Questions to put to a small binder for PhnG

The target is PhnG, a protein of the bacterial carbon-phosphorus lyase system, which breaks down phosphonates. Its sequence, from a member of the Bacillaceae, is: MEQTLRSEVLAEAPLEELVQWVGQIEEVAEVTVMKKPELGLVMMRVKESVEEQMFNLGELLITECTVSVDGDLGFSAILGQHEQKGKALAIIDAVLHSPSIKWVDIKIEIEKWLEVKRHQQEFEKKKQFVMMNRTKVNFDVMDE

The starting design is a minibinder of 63 residues: SRRREWLRALNREIERYVIELTDDPDYELVVGEEDDEIYIKLPKGMLGALSAAVRPLAAAALQ

The two are predicted to dock like this:
Amino acid sequence: MEQTLRSEVLAEAPLEELVQWVGQIEEVAEVTVMKKPELGLVMMRVKESVEEQMFNLGELLITECTVSVDGDLGFSAILGQHEQKGKALAIIDAVLHSPSIKWVDIKIEIEKWLEVKRHQQEFEKKKQFVMMNRTKVNFDVMDE
Amino acid sequence: SRRREWLRALNREIERYVIELTDDPDYELVVGEEDDEIYIKLPKGMLGALSAAVRPLAAAALQ
């Protein structure tokens, strides 16, 4: 699974399931919080397509966290205010990027779980898209 | 960096909102490399509609 897709699937996963992975990691590793879950801002900038001028559209609230898992750094940045989830994702991120052989088996199981989550998330997005199309505003009218 | 990878994942969610506003499949979203900013490249005349669509994700439209 590609790195950016992995982060997307993780960010959308239920907190309960992330906490279960964290519990398994914490049984066999020491977690140190380097930067506790804190709100951050990311500027959305829009590039106008004809002249490529930049405009500030607004700021997104994100939760960022940095942890160390047995000395390996983990990081997360997710949309919104989600302190517990941000910490859980940072811990999982540390394990997924760790060179330690102790994590080989759990990495395999996390990757299998991520594929299941990806398919479930794709199904839910397709269901939401169908519902939106029944009430969708006509974009051709808006362009006029 | 891994912060940038997480921001790219966020950018893909914003892309969903942009696709709903335009019939142009060649639209491309990029994360800014220098300032860890999200760049959205708009079709002509879509700025107002995009701002309204992404407002639930943003704290406020700021200058």

How does it sit? A long first helix leads through a loop into two strands, and a second helix closes the chain. Where this fold rests on the target is unsettled, because the model places it without confidence, so no starting contact can be trusted. Every pose and every verdict below is computed by a structure prediction model, and none has been tested at the bench. Each design is compared with the working design, the best so far, which at first is the starting one.

Q: Take methionine in place of Leu10, on the first helix, and isoleucine in place of Ala61, on the second. Is this pair of edits deleterious to binding of the target?

A: No; it is predicted to be neutral, and the working design stays as it was. There are no reliable old contacts to compare. In the new pose Met10 lies against the target's Ile62, Ile78 and Leu79, and Ile61 also meets Leu79. These are greasy side chains on greasy neighbors, a reasonable match, but evidently no clear advance.

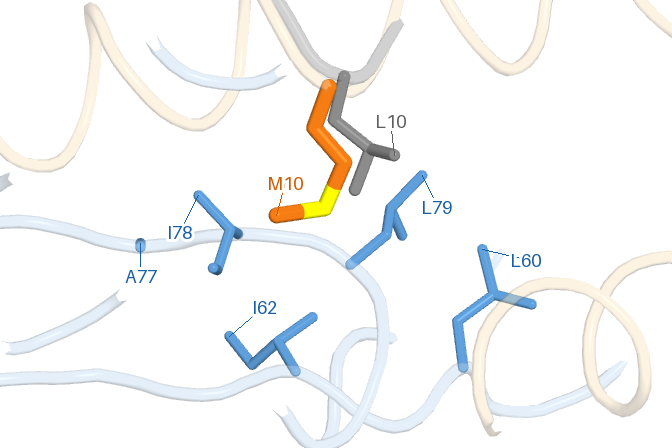
Methionine in place of Leu10, with the old side chain gray, the new one orange, and the target's Leu60, Ile62, Ala77, Ile78 and Leu79 blue. Each close-up shows one of several predicted models, with close polar atoms joined by dashes; only those that persist from model to model count as bonds in the text.

Q: Now isoleucine in place of Glu13 and leucine in place of Arg16, both on the first helix, with arginine in place of Glu37 on the second strand. Weaker or stronger: the binder with these three edits?

A: Weaker, by prediction, so the working design is kept. Neither the old pose nor the new one is trustworthy, and the contacts cannot say why. What we can say is that two charged residues become greasy and a third reverses its charge, all in one step.

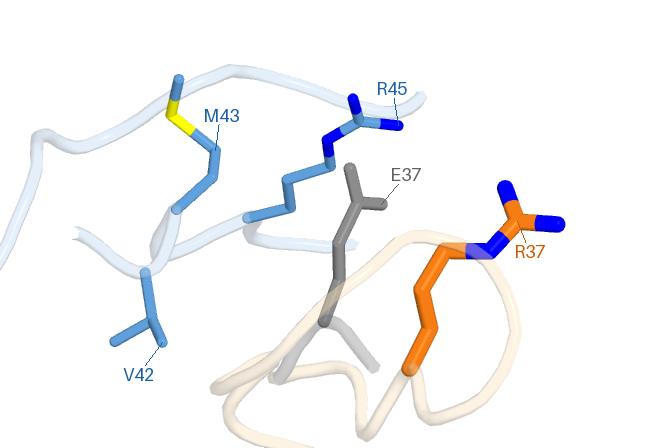
Arginine in place of Glu37, with the target's Val42, Met43 and Arg45.

Q: Proline replaces Glu20 near the end of the first helix, while glutamate replaces Ile38 and isoleucine replaces Tyr39 on the second strand. What consequence do these edits have for the binding of the binder to the target?

A: Binding is expected to become weaker, and the working design stands. Again no dependable contacts exist before or after. One possible reason lies within the binder itself: proline fits poorly inside a helix, so the first helix may suffer.

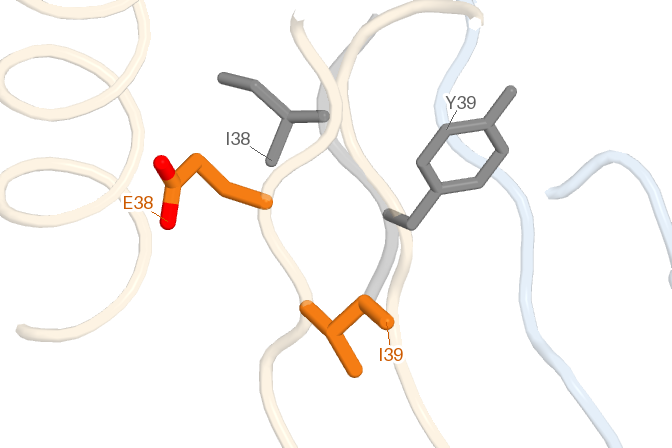
Glutamate in place of Ile38 and isoleucine in place of Tyr39, the old binder laid onto the new pose, with no target residue close enough to be drawn.

Q: Next, alanine in place of Leu42 at the end of the second strand, arginine in place of Lys44 at the start of the second helix, and tyrosine in place of Val54 further along that helix. Tell me plainly whether these edits help or harm the binder's binding.

A: They help, and by a large predicted margin; all three are carried forward in a new working design. The binder now has a settled pose. The backbone at Ala42 pairs with that of the target's Lys47 and Ser49. Arg44 lies along Glu48 and Phe55 and hydrogen-bonds to Gln53. Tyr54 covers Leu57, Gly58, Glu59 and Leu60, and its side chain bonds to the backbone of Glu59. A broad aromatic ring that can also hydrogen-bond plausibly suits that mixed surface, though the three edits came together and none can claim the credit.

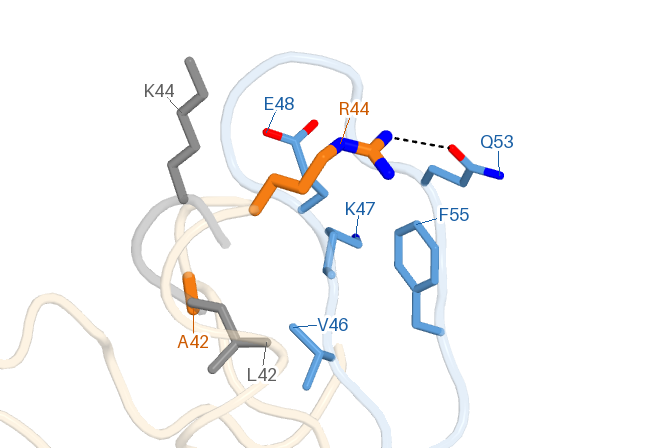
Alanine in place of Leu42 and arginine in place of Lys44, the old binder laid onto the new pose, with the target's Val46, Lys47, Glu48, Gln53 and Phe55.

Q: Put tyrosine in place of Arg16 on the first helix and asparagine in place of Ala42 on the second strand. How would you describe the binding consequence?

A: Decline, and a large one in the prediction; the working design is unchanged. Arg16 had a salt bridge with the target's Glu12, though it also sat near the like-charged Lys125. Tyr16 lies on Lys125 and bonds to Gln128 instead. At position 42 the backbone keeps Ser49 but loses Lys47. The lost salt bridge and thinner strand pairing both fit the fall, and the design cannot separate them.

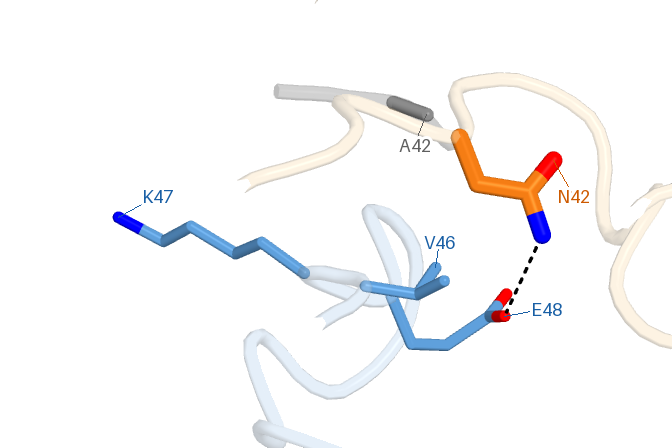
Asparagine in place of Ala42, with the target's Val46, Lys47 and Glu48.

Q: On the first helix, methionine replaces Arg8 and asparagine replaces Arg12. Should this pair be considered a gain-of-binding variant?

A: No, it is predicted to lose binding, and the working design remains. Met8 still touches the target's Thr4, as Arg8 did. Arg12 made a salt bridge with Glu8; Asn12 carries no charge and offers only a hydrogen bond, which probably holds less well. Nearby, the binder's Glu5 also loses its bonds to Thr4.

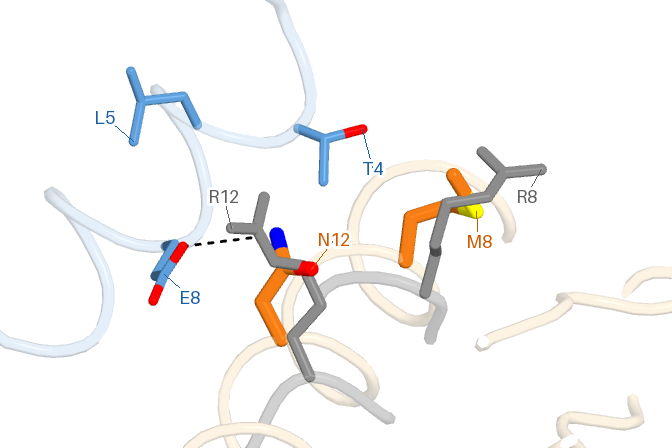
Methionine in place of Arg8 and asparagine in place of Arg12, with the target's Thr4, Leu5 and Glu8.

Q: Still on the first helix, lysine takes the place of Arg2 and valine the place of Ala9. Are these edits deleterious to binding of the target?

A: Yes, deleterious, according to the model, and neither is kept. Arg2 bonded to the backbone of the target's Leu73 and to His97, and paired with Asp93. Lys2 keeps the Leu73 bond but loses the other two, a likely part of the cost. Val9 touches Ser7 and Glu8 just as Ala9 did, so its share is unclear.

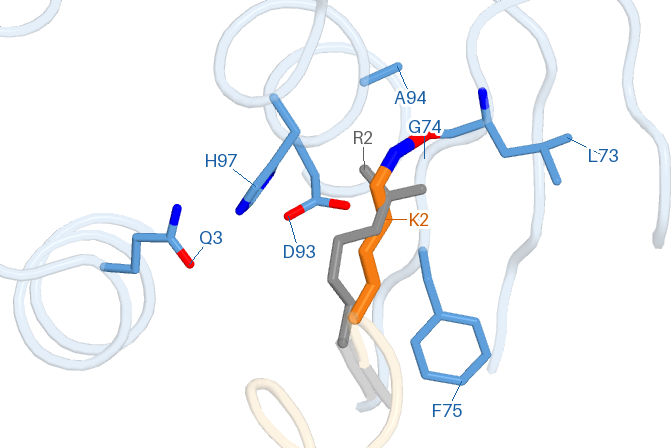
Lysine in place of Arg2, with the target's Gln3, Leu73, Gly74, Phe75, Asp93, Ala94 and His97.

Q: Tryptophan replaces Tyr39 on the second strand, and histidine replaces Tyr54 on the second helix. Weaker or stronger: the binder with both edits?

A: Much weaker, the prediction says, and the working design is retained. Trp39 meets the same target residues as before, Arg45, Lys47 and Met54. His54 keeps the bond to the backbone of Glu59 and reaches Met44, but no longer lies against Glu59's side. Histidine's ring is smaller and more polar than tyrosine's, which may matter here. Even so, the contacts change too little to explain so large a drop.

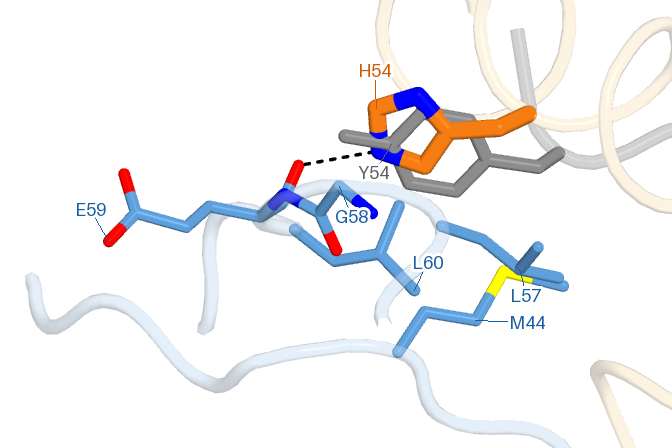
Histidine in place of Tyr54, the old binder laid onto the new pose, with the target's Met44, Leu57, Gly58, Glu59 and Leu60.

Q: Three edits now: glutamine in place of Glu13 on the first helix, valine in place of Ile40 on the second strand, and glutamine in place of Ser51 on the second helix. What consequence do they have for the binding of the binder to the target?

A: Binding is predicted to become weaker, so the working design carries on. The contacts do not explain it well. Gln13 removes a like charge near the target's Glu12, Val40 keeps its backbone pairing with Arg45 and Lys47, and Gln51 rests more fully on Leu57 than Ser51 did.

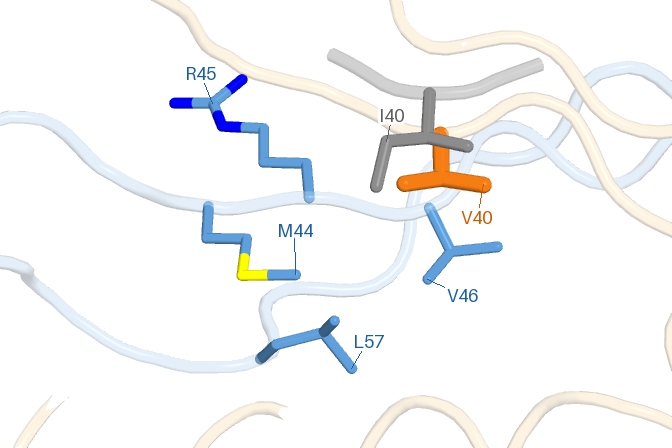
Valine in place of Ile40, with the target's Met44, Arg45, Val46 and Leu57.

Q: Glutamine replaces Ala9 and threonine replaces Leu10 on the first helix, while isoleucine replaces Leu57 on the second. Tell me plainly whether these edits help or harm the binder's binding.

A: They harm it, in the model's view, and are set aside. Gln9 trades the target's Ser7 for Ala11 and keeps Glu8. Thr10 still reaches Leu79. Ile57 keeps Leu60 but loses Met44 and Leu79. That shrinking greasy contact is a plausible reason, though the blame cannot be divided among the three.

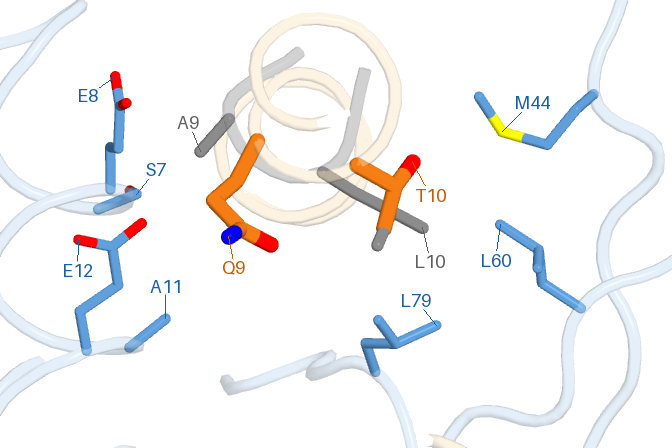
Glutamine in place of Ala9 and threonine in place of Leu10, with the target's Ser7, Glu8, Ala11, Glu12, Met44, Leu60 and Leu79.

Q: Consider tyrosine in place of Trp6 on the first helix, together with glutamine in place of Ala42 on the second strand. What verdict describes the binding consequence?

A: Decline, predicted to be large, and the working design holds its place. Trp6 had been surrounded by the target's Ser7, Leu10, Ala11, Phe75, Ser76, Ala77, Ile78 and Leu89, with a bond to the backbone of Phe75. Ala42 had paired with Lys47 and Ser49. With both edits the settled pose is gone. Tyrosine is smaller than tryptophan and may fill that site less well, but the edit at 42 may share the blame.

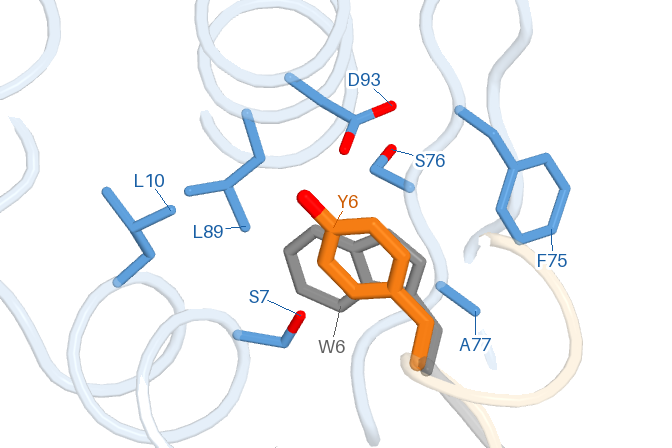
Tyrosine in place of Trp6, with the target's Ser7, Leu10, Phe75, Ser76, Ala77, Leu89 and Asp93.

Q: Histidine goes in place of Glu5 and lysine in place of Ala9, both on the first helix, and leucine in place of Ala61 on the second. Should this be considered a gain-of-binding variant?

A: No, it loses binding, and heavily, as computed; the working design stays. Before, Glu5 bonded to the target's Thr4 and touched Gln3, Ala9 sat on Ser7 and Glu8, and Ala61 met Leu79. Afterwards the pose is too uncertain to read any contact, so we cannot tell which edit did the damage.

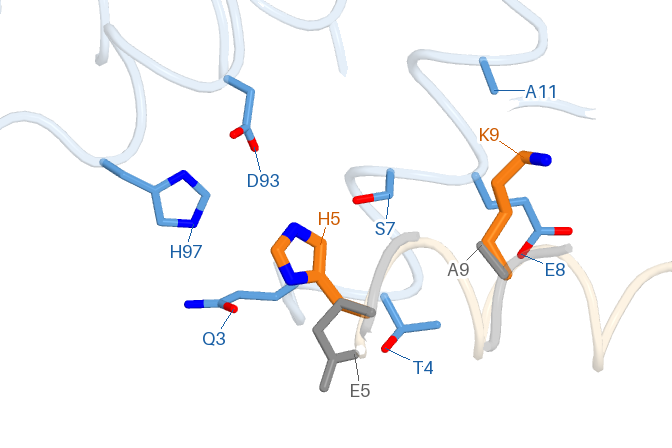
Histidine in place of Glu5 and lysine in place of Ala9, with the target's Gln3, Thr4, Ser7, Glu8, Ala11, Asp93 and His97.

Q: Glutamine replaces Glu5 and serine replaces Trp6, side by side on the first helix. Are these edits deleterious to binding of the target?

A: Yes, deleterious by prediction, and the working design is untouched. Gln5 bonds to the target's Gln3 but gives up Thr4. Ser6 still bonds to the backbone of Phe75 and touches Phe75 and Ser76, yet the rest of tryptophan's neighbors are abandoned. A small polar side chain probably cannot replace that large greasy surface.

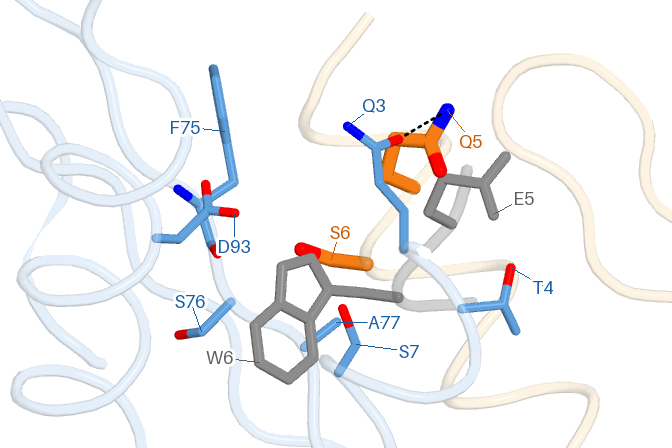
Glutamine in place of Glu5 and serine in place of Trp6, with the target's Gln3, Thr4, Ser7, Phe75, Ser76, Ala77 and Asp93.

Q: Alanine takes the place of Glu5 on the first helix, and glycine the place of Ala58 on the second. Weaker or stronger: the binder with these edits?

A: Far weaker, the model expects, so neither is adopted. Ala5 still touches the target's Gln3 but cannot make Glu5's side-chain bonds to Thr4, which may be part of the loss. Ala58 only grazed Glu59 and Leu60, and Gly58 has no lasting contact. Elsewhere, the binder's Leu57 and Ala61 both come away from Leu79.

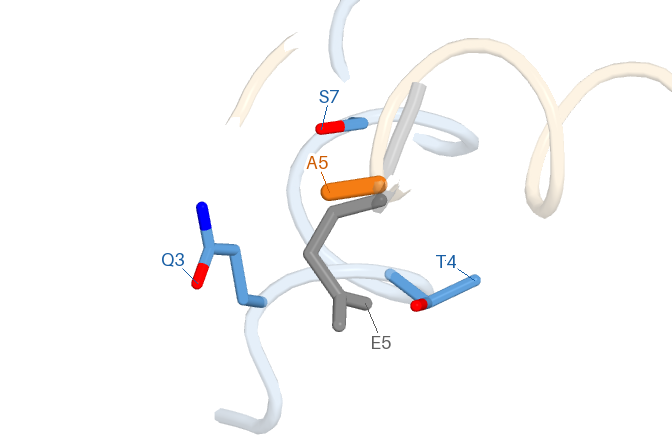
Alanine in place of Glu5, with the target's Gln3, Thr4 and Ser7.

Q: Leucine replaces Glu20 near the end of the first helix, and glutamine replaces Ser51 on the second. What consequence do these edits have for the binding of the binder to the target?

A: Binding is predicted to become much stronger, and both edits enter a new working design. Glu20 already lay against the target's Met132, and Leu20 does too; a greasy side chain is probably a better partner for methionine than a charged one. Gln51 merely brushes Leu57, as Ser51 did. Leu10 also gains Ile62 and Ile78. Since the edits arrived together, the credit to Leu20 is likely rather than shown.

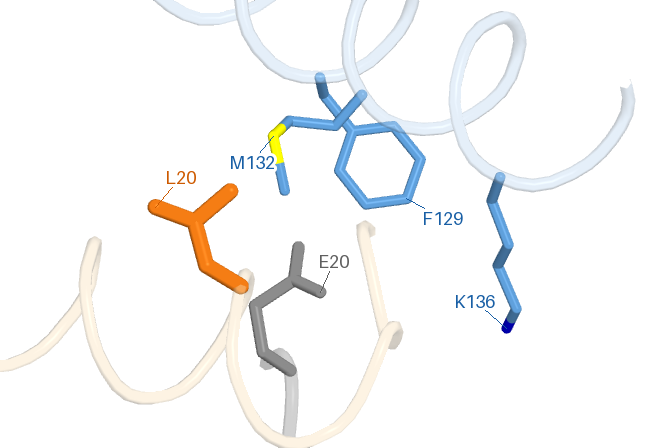
Leucine in place of Glu20, with the target's Phe129, Met132 and Lys136.

Q: On this new working design, glutamine replaces Glu13 on the first helix and valine replaces Ile40 on the second strand. Tell me plainly whether the pair helps or harms the binder's binding.

A: It harms binding, and badly, in the prediction; the working design is kept. Glu13 had rested on the target's Leu79, while Gln13 turns to Glu12. Val40 keeps the backbone pairing with Arg45 and Lys47 but loses Val46, perhaps because valine is smaller than isoleucine. Leu10 also loses Leu60 and Ile62.

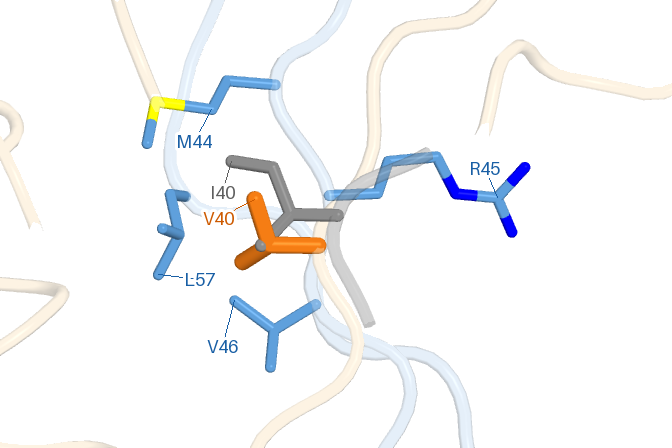
Valine in place of Ile40 in the newer working design, with the target's Met44, Arg45, Val46 and Leu57.

Q: Keep those same two edits, glutamine for Glu13 and valine for Ile40, and add glycine in place of Asp23 in the loop after the first helix. Can you describe the binding consequence?

A: Decline, again large as modelled, and the working design does not move. Asp23 had a salt bridge with the target's Lys136; Gly23 has no side chain to make one and only skims Phe129 and Asn133. Val40 again loses Val46. The lost charge pair fits the result, but the other two edits came with a large fall on their own.

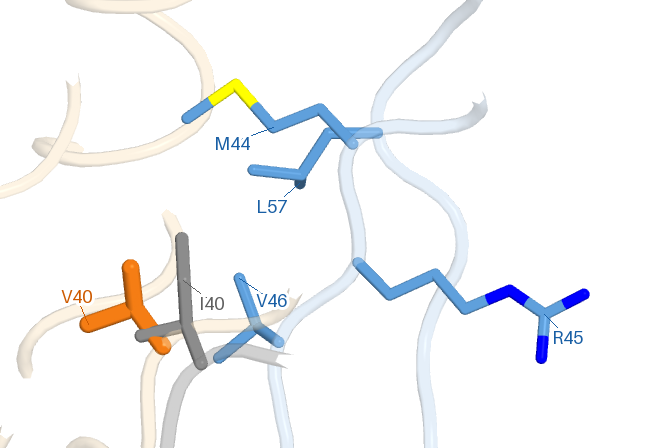
Valine in place of Ile40, from the design that also changes Glu13 and Asp23, with the target's Met44, Arg45, Val46 and Leu57.

Q: Histidine replaces Lys41 on the second strand, and isoleucine replaces Ala61 on the second helix. Should this be considered a gain-of-binding variant?

A: No, it is predicted to lose a great deal of binding, and the working design stays. Locally this looks surprising: His41 now rests on the target's Lys47 and Ser49, and Ile61 meets Leu60, Leu61, Leu79 and Gly80, where Ala61 met only Leu79. But Leu10 loses Leu60 and Ile62, and Ile19 loses Phe129. Perhaps the bulkier side chains gain their contacts at the expense of others.

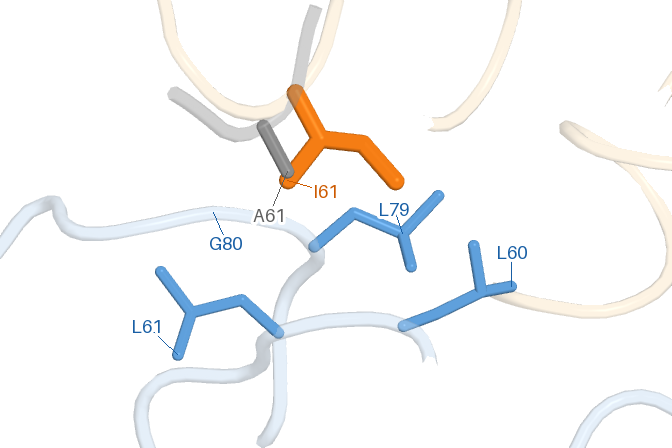
Isoleucine in place of Ala61, with the target's Leu60, Leu61, Leu79 and Gly80.

Q: Methionine replaces Leu10 on the first helix, glycine replaces Asp23 in the loop, and histidine replaces Lys41 on the second strand. Are these edits deleterious to binding of the target?

A: Yes, strongly deleterious as predicted, and the working design is unchanged. Met10 keeps the target's Ile62, Ile78 and Leu79 but loses Leu60. Gly23 gives up the salt bridge with Lys136, and His41 gains Lys47 and Ser49. Elsewhere, the binder's Glu34 loses its salt bridge with Lys47. Missing charge pairs are a fair suspect, but no single edit is isolated.

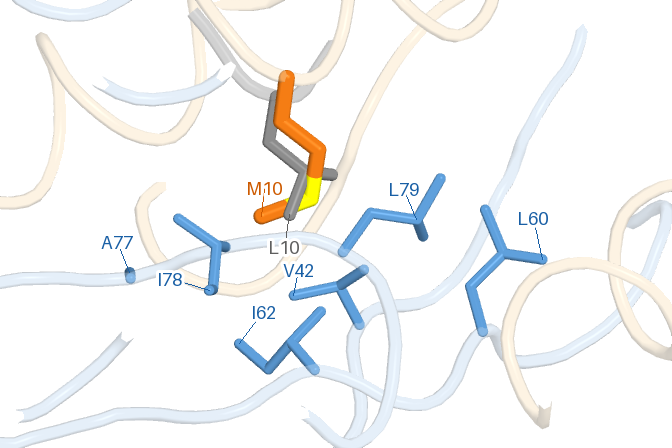
Methionine in place of Leu10 in the newer working design, with the target's Val42, Leu60, Ile62, Ala77, Ile78 and Leu79.

The best design overall is therefore the one carrying alanine at 42, arginine at 44, tyrosine at 54, leucine at 20 and glutamine at 51. It is predicted to be far better than the start, with a confident pose: SRRREWLRALNREIERYVILLTDDPDYELVVGEEDDEIYIKAPRGMLGALQAAYRPLAAAALQ

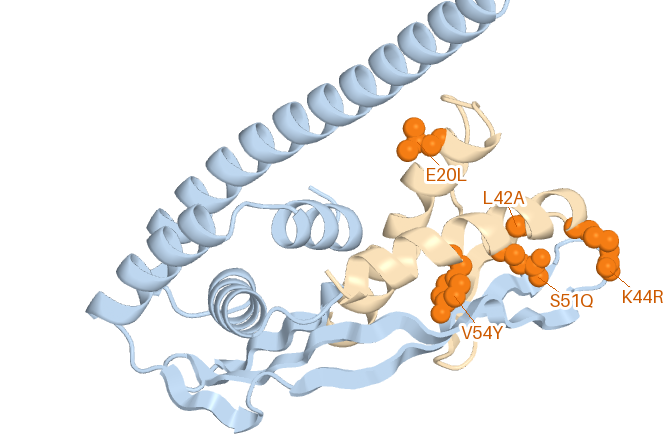
The whole complex, target pale blue and binder pale orange, with the side chains that differ from the start as orange spheres.

So what does this target want from a binder? On the first helix, the predictions favor a large aromatic at position 6, among the target's Leu10, Phe75, Ile78 and Leu89; tyrosine and serine there both came with losses. Position 10 wants a greasy side chain. Leucine is the safe choice, threonine came with a loss, and methionine was neutral once and part of a large fall later. Leucine at 20 suits Met132.

Charge matters around that greasy center. The predictions favor arginine at 2 for Asp93, arginine at 12 for Glu8, glutamate at 5 for Thr4, and aspartate at 23 for Lys136. Every replacement tried at these positions came with a decline, though always beside other edits.

The second strand should pair its backbone with the target's strand around Arg45, Lys47 and Ser49, with isoleucine at 40 and a small alanine at 42. On the second helix, tyrosine at 54 and leucine at 57 cover the target's Leu57 to Leu60 region, with leucine at 57 also reaching Met44 and Leu79, while arginine at 44 reaches Glu48, Glu51 and Gln53.

What to avoid, on this evidence? Polar side chains at 42, shrinking the aromatic at 6, removing the charges that have partners, and adding bulk at 9, or at 61 once the pose is settled. And be wary of judging an edit by its own new contacts, for several designs gained them locally and were still predicted to bind less well.